The site on this cupin type-2 domain-containing protein from Gammaproteobacteria is mostly loop, with a short stretch of strand alongside. It mixes nonpolar side chains with charged ones and exposed backbone, so a binder has to cover the greasy parts without leaving polar groups buried and unpaired.

Target sequence: MIRFLTFTFLAVSISANAATSTDLVKSTTTWDGHKLPPYSLVQPEVTIKEIIIEPGEKLPWHQHPVINAGVLISGELTVHTEEKSLNMKAGDSLVELVNTSHYGENTGKVPAKIIVFYLSEKNQKVTVLDK

Starting design, a helical minibinder of 79 residues: GEEEEEEILREAFRRAFEEGPEAGAEFLLENATGLSFNEIRFYAWMAFYEDPDFSGTAENRERFVRFQFALERRWEARQ

In silico complex, binder last:
Amino acid sequence: MIRFLTFTFLAVSISANAATSTDLVKSTTTWDGHKLPPYSLVQPEVTIKEIIIEPGEKLPWHQHPVINAGVLISGELTVHTEEKSLNMKAGDSLVELVNTSHYGENTGKVPAKIIVFYLSEKNQKVTVLDK
Amino acid sequence: GEEEEEEILREAFRRAFEEGPEAGAEFLLENATGLSFNEIRFYAWMAFYEDPDFSGTAENRERFVRFQFALERRWEARQ
């Protein structure tokens, strides 16, 4: 009787009672310190990509013409610009670069999985060649 | 055009995955005259990543990494 009631009370008290909220990132700048560009859209389009980068893989140099942000779910990822690098571990987030050449590299031993959000104009390509 | 480029990439992947990474790399470089190395890598990566029939398995992703290394080796040999 007492052991059952104590277990039930403790489980309900621990497991059920509160939602939490934590900002993983909140910024008006990209991870390299540049101000995010002001934005207007006629017909917004949202894209969420899951990107898997294998151990030892380097992505090609590219740009994003739109504001984009991501969370590294698993593995390790380093993002390079010509001037700076950002090292990411699982759980880390970033506000990614806009109109700036960069590439990702997985120097780790396991796949890197990153979820990236893009807010664009309808039918706009969110990943383009660097110039 | 874009349709022709997609056919070249599809055949390069077929060769890389069925005949070996060097075979796919040689085919792509032979058919990508006038492009920079980064342009070639970008188009190959986008085509592979955006096709879940290719990129959806770890085996194919590992094959694509070997193909990317072969591309670099063959590009450097051509310089």

All structures and binding outcomes described here came from a structure prediction model, not from experiment.

In the starting design, binder helix 3 lay across two target loop segments, Lys58 to His62 and Thr127 to Asp130, and reached the strand at Ile51. Helix 5 met the target's Ile52, Glu54 and Glu57. In each round, a script made substitutions in the binder, and the variant was compared with the parent sequence, the best design up to that point.

## Round 1: helix 3

The first variant was Asn38→Arg/Glu39→Tyr/Phe42→Tyr/Tyr49→His. Asn38 had hydrogen-bonded to the target's Trp61 backbone and Asp130, Glu39 had rested on Leu129, and Tyr49 on Ile51. Phe42 had nestled among the target's Pro60, His62, Thr127, Val128 and Leu129.

Predicted affinity fell. Arg38 formed salt bridges with the target's Glu82 and Asp130 but gave up the backbone bond, Tyr42 lost Thr127, and His49 lost Ile51. The new ion pairs apparently did not repay the lost fit, and the starting design remained the parent sequence.

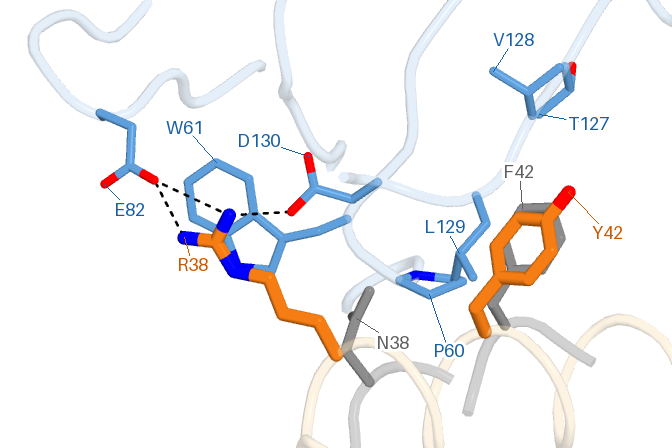
Phe42→Tyr and Asn38→Arg near target Pro60, Trp61, Glu82 and Thr127 to Asp130, with old side chains in gray, new ones in orange and target residues in blue. Only one of the repeated predictions is pictured each time, with dashes for its possible hydrogen bonds; the text follows the consensus of the predictions, so the two can differ.

## Round 2: positions 41 and 45

Arg41→His/Trp45→Glu replaced an arginine that hydrogen-bonded to the backbone of the target's Lys58 and Leu59, and a tryptophan that covered Leu59. Both had also touched Pro60.

The pair was predicted to impair binding severely, and the model could not place the variant reliably. Histidine lacks arginine's reach, and glutamate is a poor cover for nonpolar surface, so either could have been responsible.

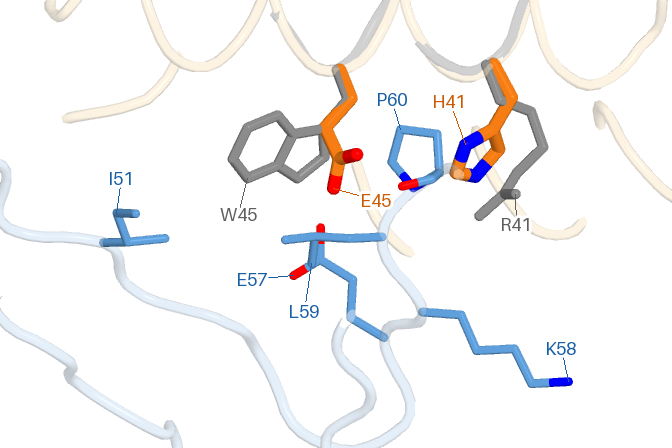
Trp45→Glu and Arg41→His, overlaid on the parent's pose, near target Ile51 and Glu57 to Pro60.

## Round 3: positions 41 and 65

Arg41→Lys/Val65→Ile altered the backbone-binding arginine and a helix 5 valine that sat against the target's Glu54 and Glu57.

Predicted affinity fell steeply, with no dependable binding mode. Lysine keeps the charge but lacks the flat guanidinium that can donate hydrogen bonds in several directions. That may have mattered, although isoleucine's extra bulk could also have contributed.

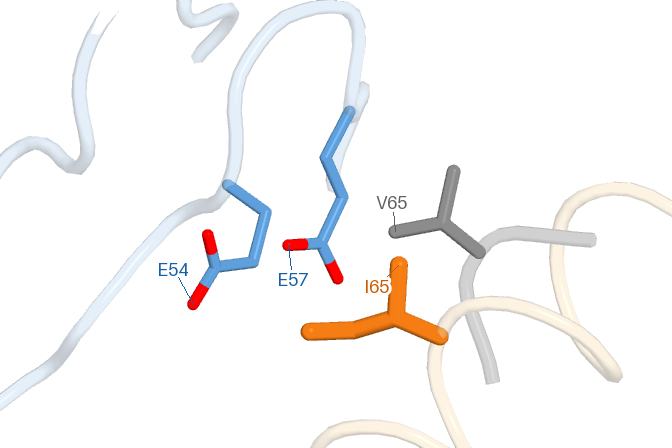
Val65→Ile beside target Glu54 and Glu57.

## Round 4: position 69

Phe69→Lys changed a helix 5 residue that only grazed the target's Gly56.

Predicted affinity rose, and the variant became the parent sequence. Lys69 made no lasting contact, and binder Gln68 lost its hydrogen bond to the target's Glu57, so the contacts did not explain the gain. Trading a little-used aromatic ring for a positive charge may have suited this acidic edge of the site.

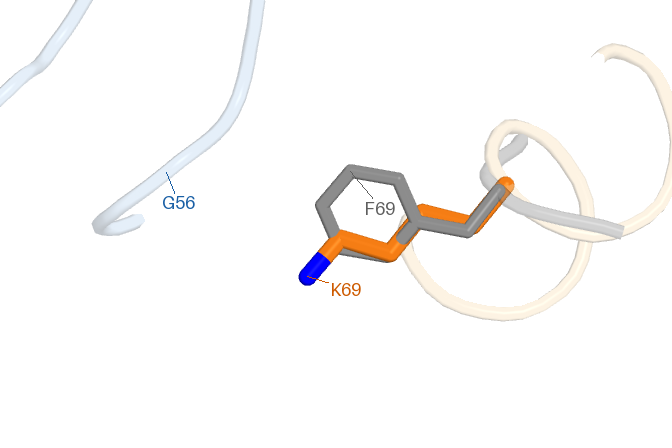
Phe69→Lys near target Gly56.

## Round 5: positions 32 and 54

Ala32→Ser/Phe54→Leu involved a binder loop and helix 4. Neither residue had been in steady contact with the target.

Together they were predicted to improve binding, and both were carried forward. The new residues also stayed off the target, but binder Trp45 now reached the target's His62 and Thr127. A small rearrangement within the binder may have seated helix 3 better.

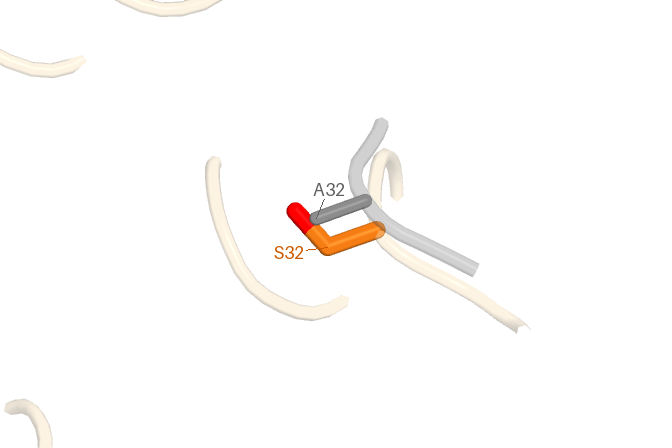
Ala32→Ser, with no target residue close enough to draw.

## Round 6: positions 31 and 62

In Asn31→Gln/Glu62→Arg, the helix 2 asparagine had no target partner, while binder Glu62 lay near the like-charged Glu54 of the target.

Predicted affinity was essentially unchanged, and the parent sequence was retained. Arg62 merely brushed Glu54 and formed no salt bridge. Any repulsion there was probably mild, perhaps screened by solvent.

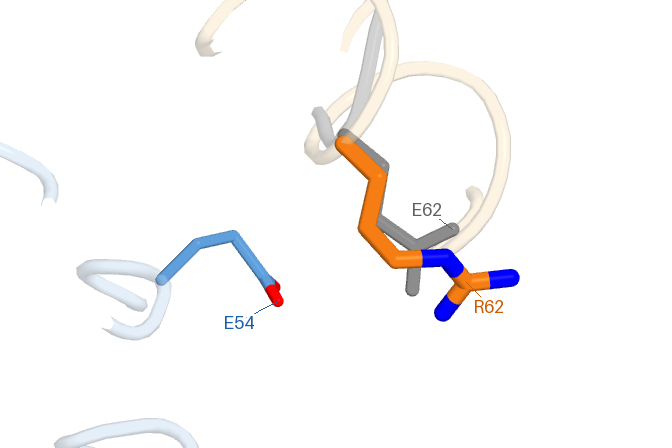
Glu62→Arg near target Glu54.

## Round 7: position 63

Arg63→Ala shortened a helix 5 side chain that had no regular contact with the target.

Predicted binding stayed about level, and the substitution was not adopted in this round. Ala63 was equally uninvolved, suggesting that the interface did not depend on this side chain.

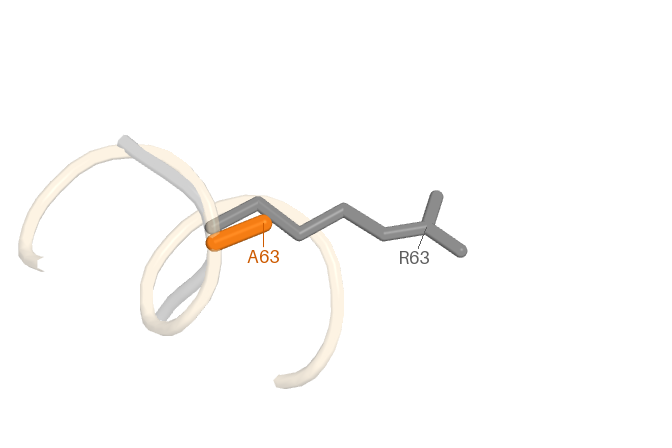
Arg63→Ala, with no target residue within drawing range.

## Round 8: positions 41, 43, 45 and 68

Next came Arg41→Val/Tyr43→Met/Trp45→His/Gln68→Glu. Arg41 and Trp45 had held the target loop around Pro60, Tyr43 had skimmed the target's Leu129, and Gln68 had leaned on its Glu57.

A large fall in predicted affinity followed, and no reliable complex emerged. Valine cannot hydrogen-bond through its side chain, histidine covers less than tryptophan, and Glu68 would bring negative charge toward Glu57. Any of these could have hurt.

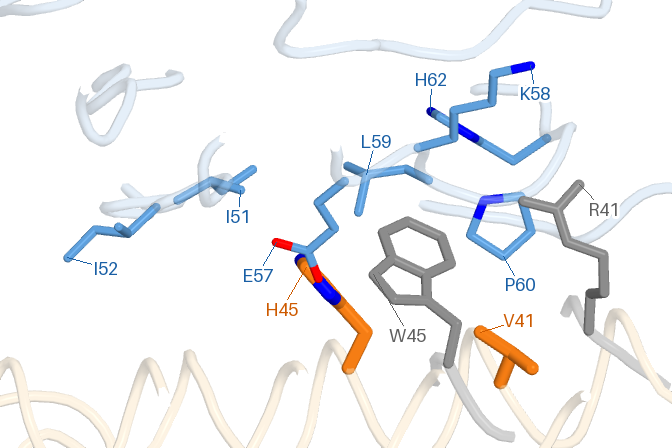
Trp45→His and Arg41→Val near target Ile51, Ile52, Glu57 to Pro60 and His62.

## Round 9: positions 32, 41, 42 and 69

Ser32→Ala/Arg41→Tyr/Phe42→Trp/Lys69→Ala combined two peripheral positions with the arginine on the target's Lys58 and Leu59 backbone and the phenylalanine between the target loops.

This set was predicted to impair binding greatly. Tyr41 bonded to the target's Lys58 backbone but not to Leu59, and Trp42 lost Thr127 and Val128. Binder Trp45 and Tyr49 gained hydrogen bonds to the target's Glu57, yet Trp45 left His62. The larger ring at 42 may have fitted poorly, though its effect was not isolated.

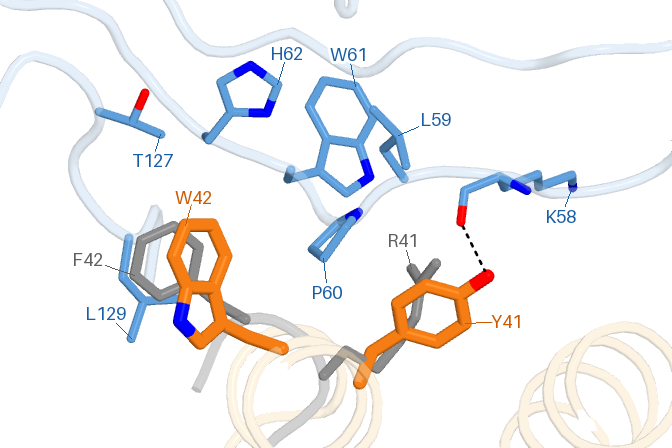
Phe42→Trp and Arg41→Tyr among target Lys58 to His62, Thr127 and Leu129.

## Round 10: positions 38, 42, 43 and 61

Asn38→Leu/Phe42→Val/Tyr43→His/Arg61→Lys changed the partner of the target's Trp61 backbone, the central phenylalanine and its lightly engaged neighbour. Binder Arg61 had packed against the target's Ile52 and formed a salt bridge with Glu54.

Predicted affinity dropped sharply, and the binder's position became uncertain. Leucine cannot reproduce the amide's hydrogen bonds, and valine was probably too small to span the two loops.

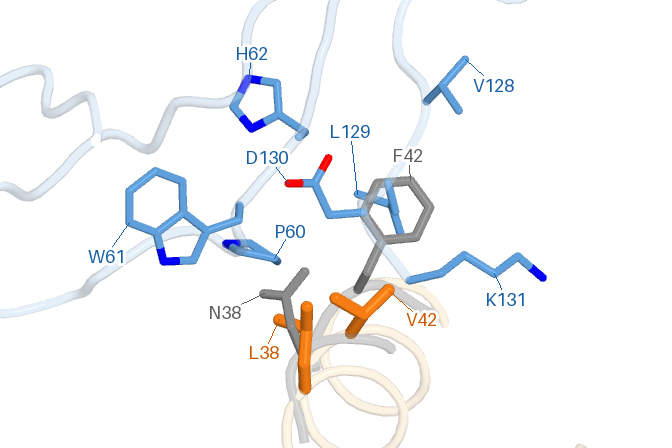
Phe42→Val and Asn38→Leu near target Pro60 to His62 and Val128 to Lys131.

## Round 11: positions 5, 37, 63 and 74

Glu5→Arg/Phe37→Leu/Arg63→Ala/Arg74→Glu was spread over helices 1, 3 and 5. None of the old residues had consistently touched the target.

Predicted affinity rose, making this the new parent sequence. The replacements made no steady contacts either. Binder Arg41 even lost its bond to the target's Leu59 while keeping the one to Lys58, and binder Gln68 came off Glu57. The contacts offered no explanation, so an effect on the binder's own fold was only a possibility. Arg63→Ala had been neutral alone, which pointed to the other substitutions or to the combination.

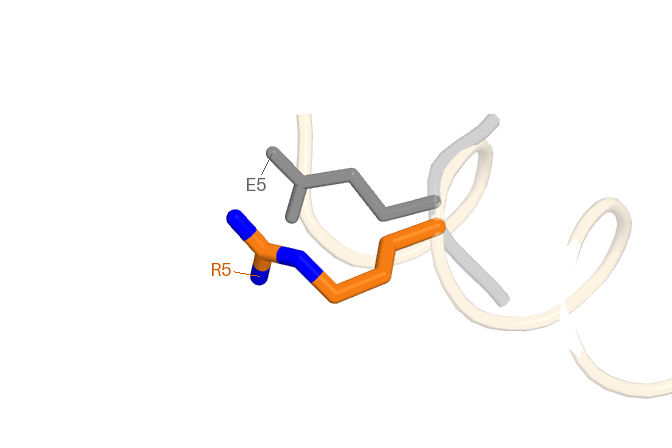
Glu5→Arg, with no target residue near enough to show.

## Round 12: position 65

Val65→Ala trimmed the side chain lying against the target's Glu54 and Glu57.

It was predicted to impair binding. Ala65 kept no steady contact with either glutamate. Valine's methyl groups had probably packed against the nonpolar stems of those side chains, a reminder that charged residues also offer hydrophobic surface.

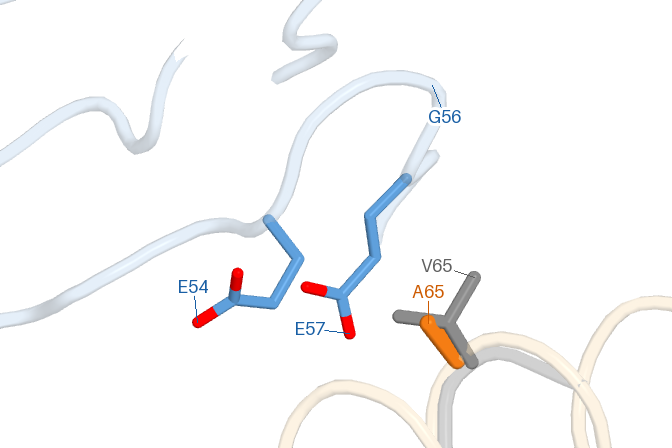
Val65→Ala near target Glu54, Gly56 and Glu57.

## Round 13: positions 42, 43, 46 and 49

Phe42→Met/Tyr43→Met/Met46→His/Tyr49→Trp rebuilt much of helix 3. Besides the central Phe42 and marginal Tyr43, it replaced Met46, which touched the target's Thr127, and Tyr49, which touched its Ile51.

Predicted affinity fell a long way, and the model settled on no trustworthy arrangement. The face stayed largely nonpolar, which suggested that shape mattered as well as hydrophobicity.

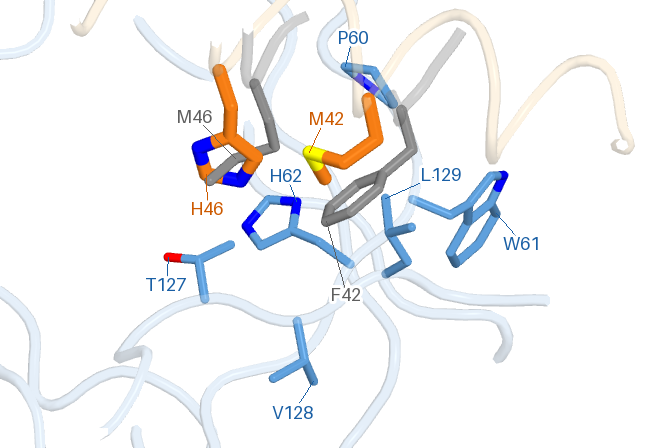
Phe42→Met and Met46→His near target Pro60 to His62 and Thr127 to Leu129.

## Round 14: positions 38, 41, 45 and 61

In Asn38→Leu/Arg41→Asp/Trp45→Gln/Arg61→Val, the old residues had supplied the bonds to the target's Trp61 and Lys58 backbone, the cover over Leu59 and Pro60, and the salt bridge to Glu54.

The predicted loss of affinity was large, and the variant could not be positioned with confidence. Removing the polar anchors along with a broad aromatic contact probably left too little to orient the binder.

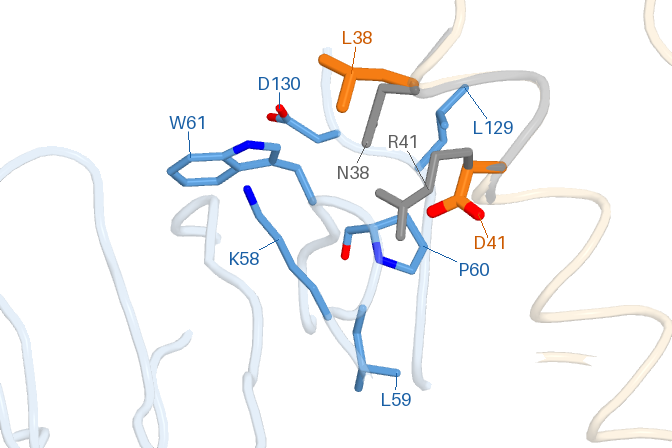
Asn38→Leu and Arg41→Asp, superimposed on the parent's pose, near target Lys58 to Trp61, Leu129 and Asp130.

## Round 15: positions 15, 41, 42 and 61

Arg15→Glu/Arg41→Tyr/Phe42→Trp/Arg61→Tyr changed a non-contacting helix 1 residue, the two residues meeting the target's Pro60 from positions 41 and 42, and the partner of its Glu54.

Binding was predicted to be much weaker, with no convincing placement. The Tyr41 and Trp42 pair had also fared badly in round 9, and losing the salt bridge may have compounded the problem.

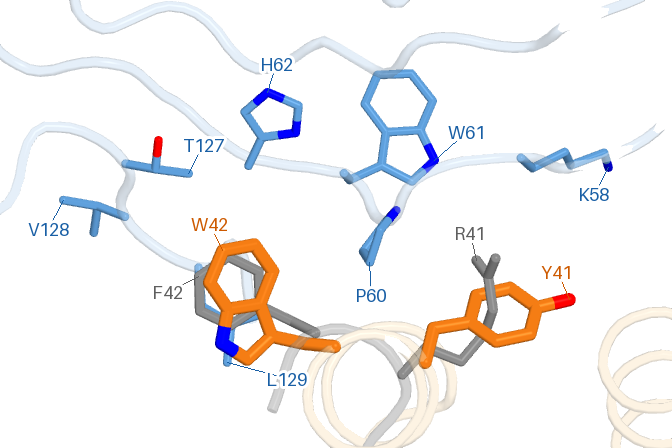
Phe42→Trp and Arg41→Tyr near target Lys58, Pro60 to His62 and Thr127 to Leu129.

## Round 16: positions 41, 43, 61 and 65

Arg41→Lys/Tyr43→Arg/Arg61→Ala/Val65→Ala replaced the residues bonding to the target's Lys58 backbone, brushing its Leu129, and lying against its Ile52, Glu54 and Glu57.

Predicted affinity fell heavily. Lys41 still touched the target's Pro60 but made no backbone bond, supporting the idea that charge alone could not stand in for arginine. Arg43 found no partner, Ala61 lost the salt bridge and Ile52, and Ala65 retained only Glu54, so a weakened helix 5 likely shared the blame.

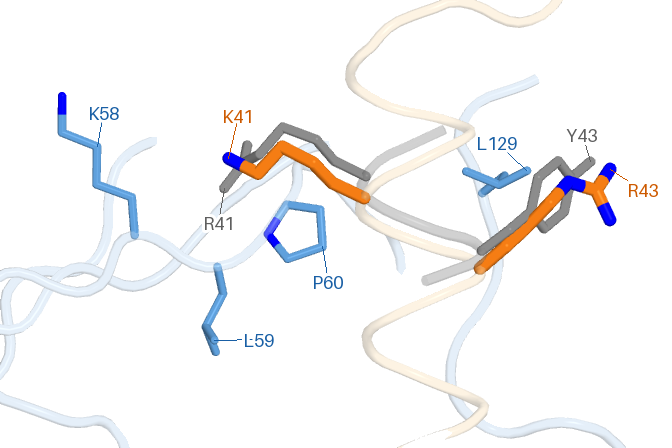
Arg41→Lys and Tyr43→Arg near target Lys58 to Pro60 and Leu129.

## Round 17: positions 41 and 50

Arg41→Glu/Glu50→Ala reversed the charge of the residue bonded to the target's Lys58 backbone and removed a glutamate paired with its Lys49.

These substitutions were predicted to impair binding markedly. Glu41 hardly reached the target's Pro60, and Ala50 had no partner. Binder Trp45 traded the target's His62 and Thr127 for Ile51 and Glu57. A carboxylate cannot donate a hydrogen bond to a backbone carbonyl, a plausible cause, though the lost salt bridge may also have counted.

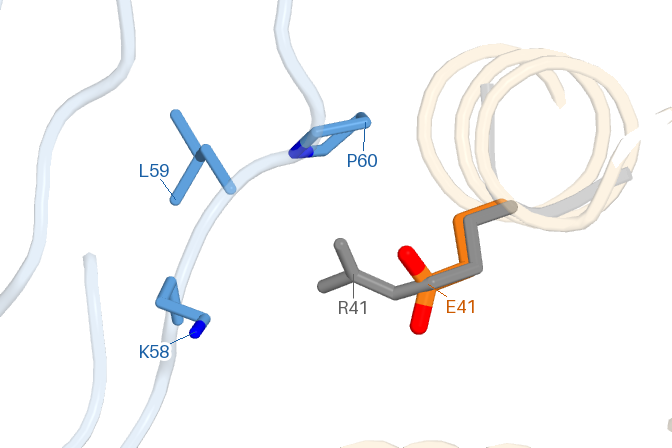
Arg41→Glu beside target Lys58, Leu59 and Pro60.

## Round 18: position 42

Phe42→Thr put a small polar residue in place of the ring that touched the target's Pro60, His62 and Thr127 to Leu129.

This substitution alone lowered predicted affinity drastically. Thr42 kept only Pro60 and Leu129, and the binder shifted, with its Arg41 leaving the target's Pro60 and its Trp45 leaving His62. New contacts at the margins did not compensate. The phenyl ring seems to have both filled the space between the loops and kept its neighbours in register.

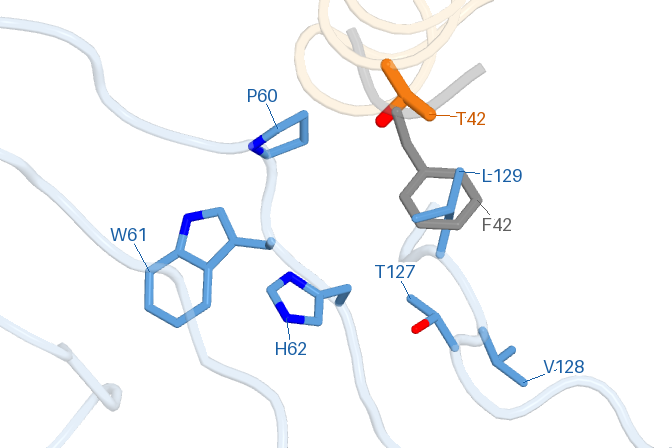
Phe42→Thr among target Pro60 to His62 and Thr127 to Leu129.

## Round 19: positions 41, 61, 65 and 69

Arg41→Ser/Arg61→Glu/Val65→Ile/Lys69→Ser altered the partner of the target's Lys58 backbone and the helix 5 residues facing its Ile52, Glu54, Gly56 and Glu57.

Predicted affinity again fell far, leaving no well-defined complex. Serine was probably too short to reach the backbone, and Glu61 would have turned the attraction to Glu54 into repulsion.

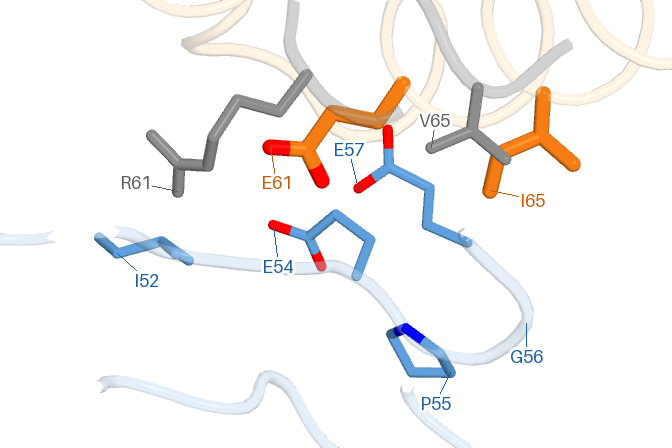
Val65→Ile and Arg61→Glu near target Ile52 and Glu54 to Glu57.

## The resulting design

The best design came from round 11 and carried Glu5→Arg/Ala32→Ser/Phe37→Leu/Phe54→Leu/Arg63→Ala/Phe69→Lys/Arg74→Glu. Its predicted affinity was far above that of the starting design, and its interface was modelled with confidence.

Final sequence: GEEEREEILREAFRRAFEEGPEAGAEFLLENSTGLSLNEIRFYAWMAFYEDPDLSGTAENREAFVRFQKALEREWEARQ

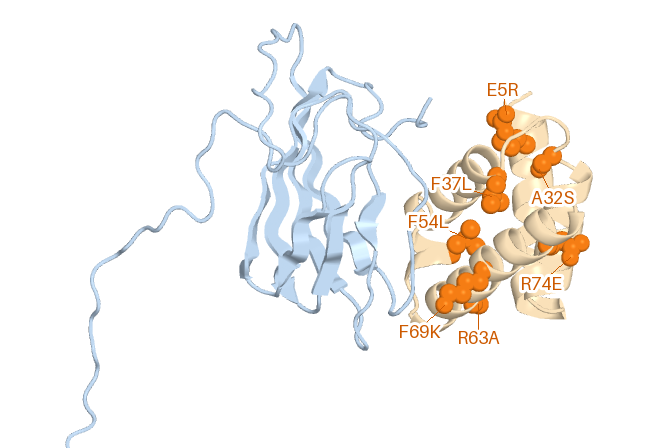
The final complex, with the target in pale blue, the binder in pale orange and side chains that differ from the start as orange spheres.

## What the predictions favored

The predictions favored a phenylalanine at binder position 42, bridging the target's Pro60 and His62 with Thr127 to Leu129. Threonine alone was very costly, and tyrosine, tryptophan, valine and methionine all appeared in poorer variants. Position 65 did better with valine than alanine against the target's Glu54 and Glu57.

Arginine was favored at 41, bonding to the target's Lys58 backbone. Every variant lacking it fared much worse, although each also carried other substitutions. Support for the remaining contacts was less direct: Asn38 as an amide for the target's Trp61 backbone, Trp45 as a broad ring over Leu59 and Pro60, Met46 and Tyr49 as packing for Thr127 and Ile51, and Glu50 and Arg61 as counter-charges for Lys49 and Glu54.

The predictions argued against resizing the central ring, giving up backbone hydrogen bonds for charge alone, or replacing several interface residues at once. Every predicted gain came from positions with little or no target contact, so the favored course was to preserve the binding face of helices 3 and 5 and vary the residues around it.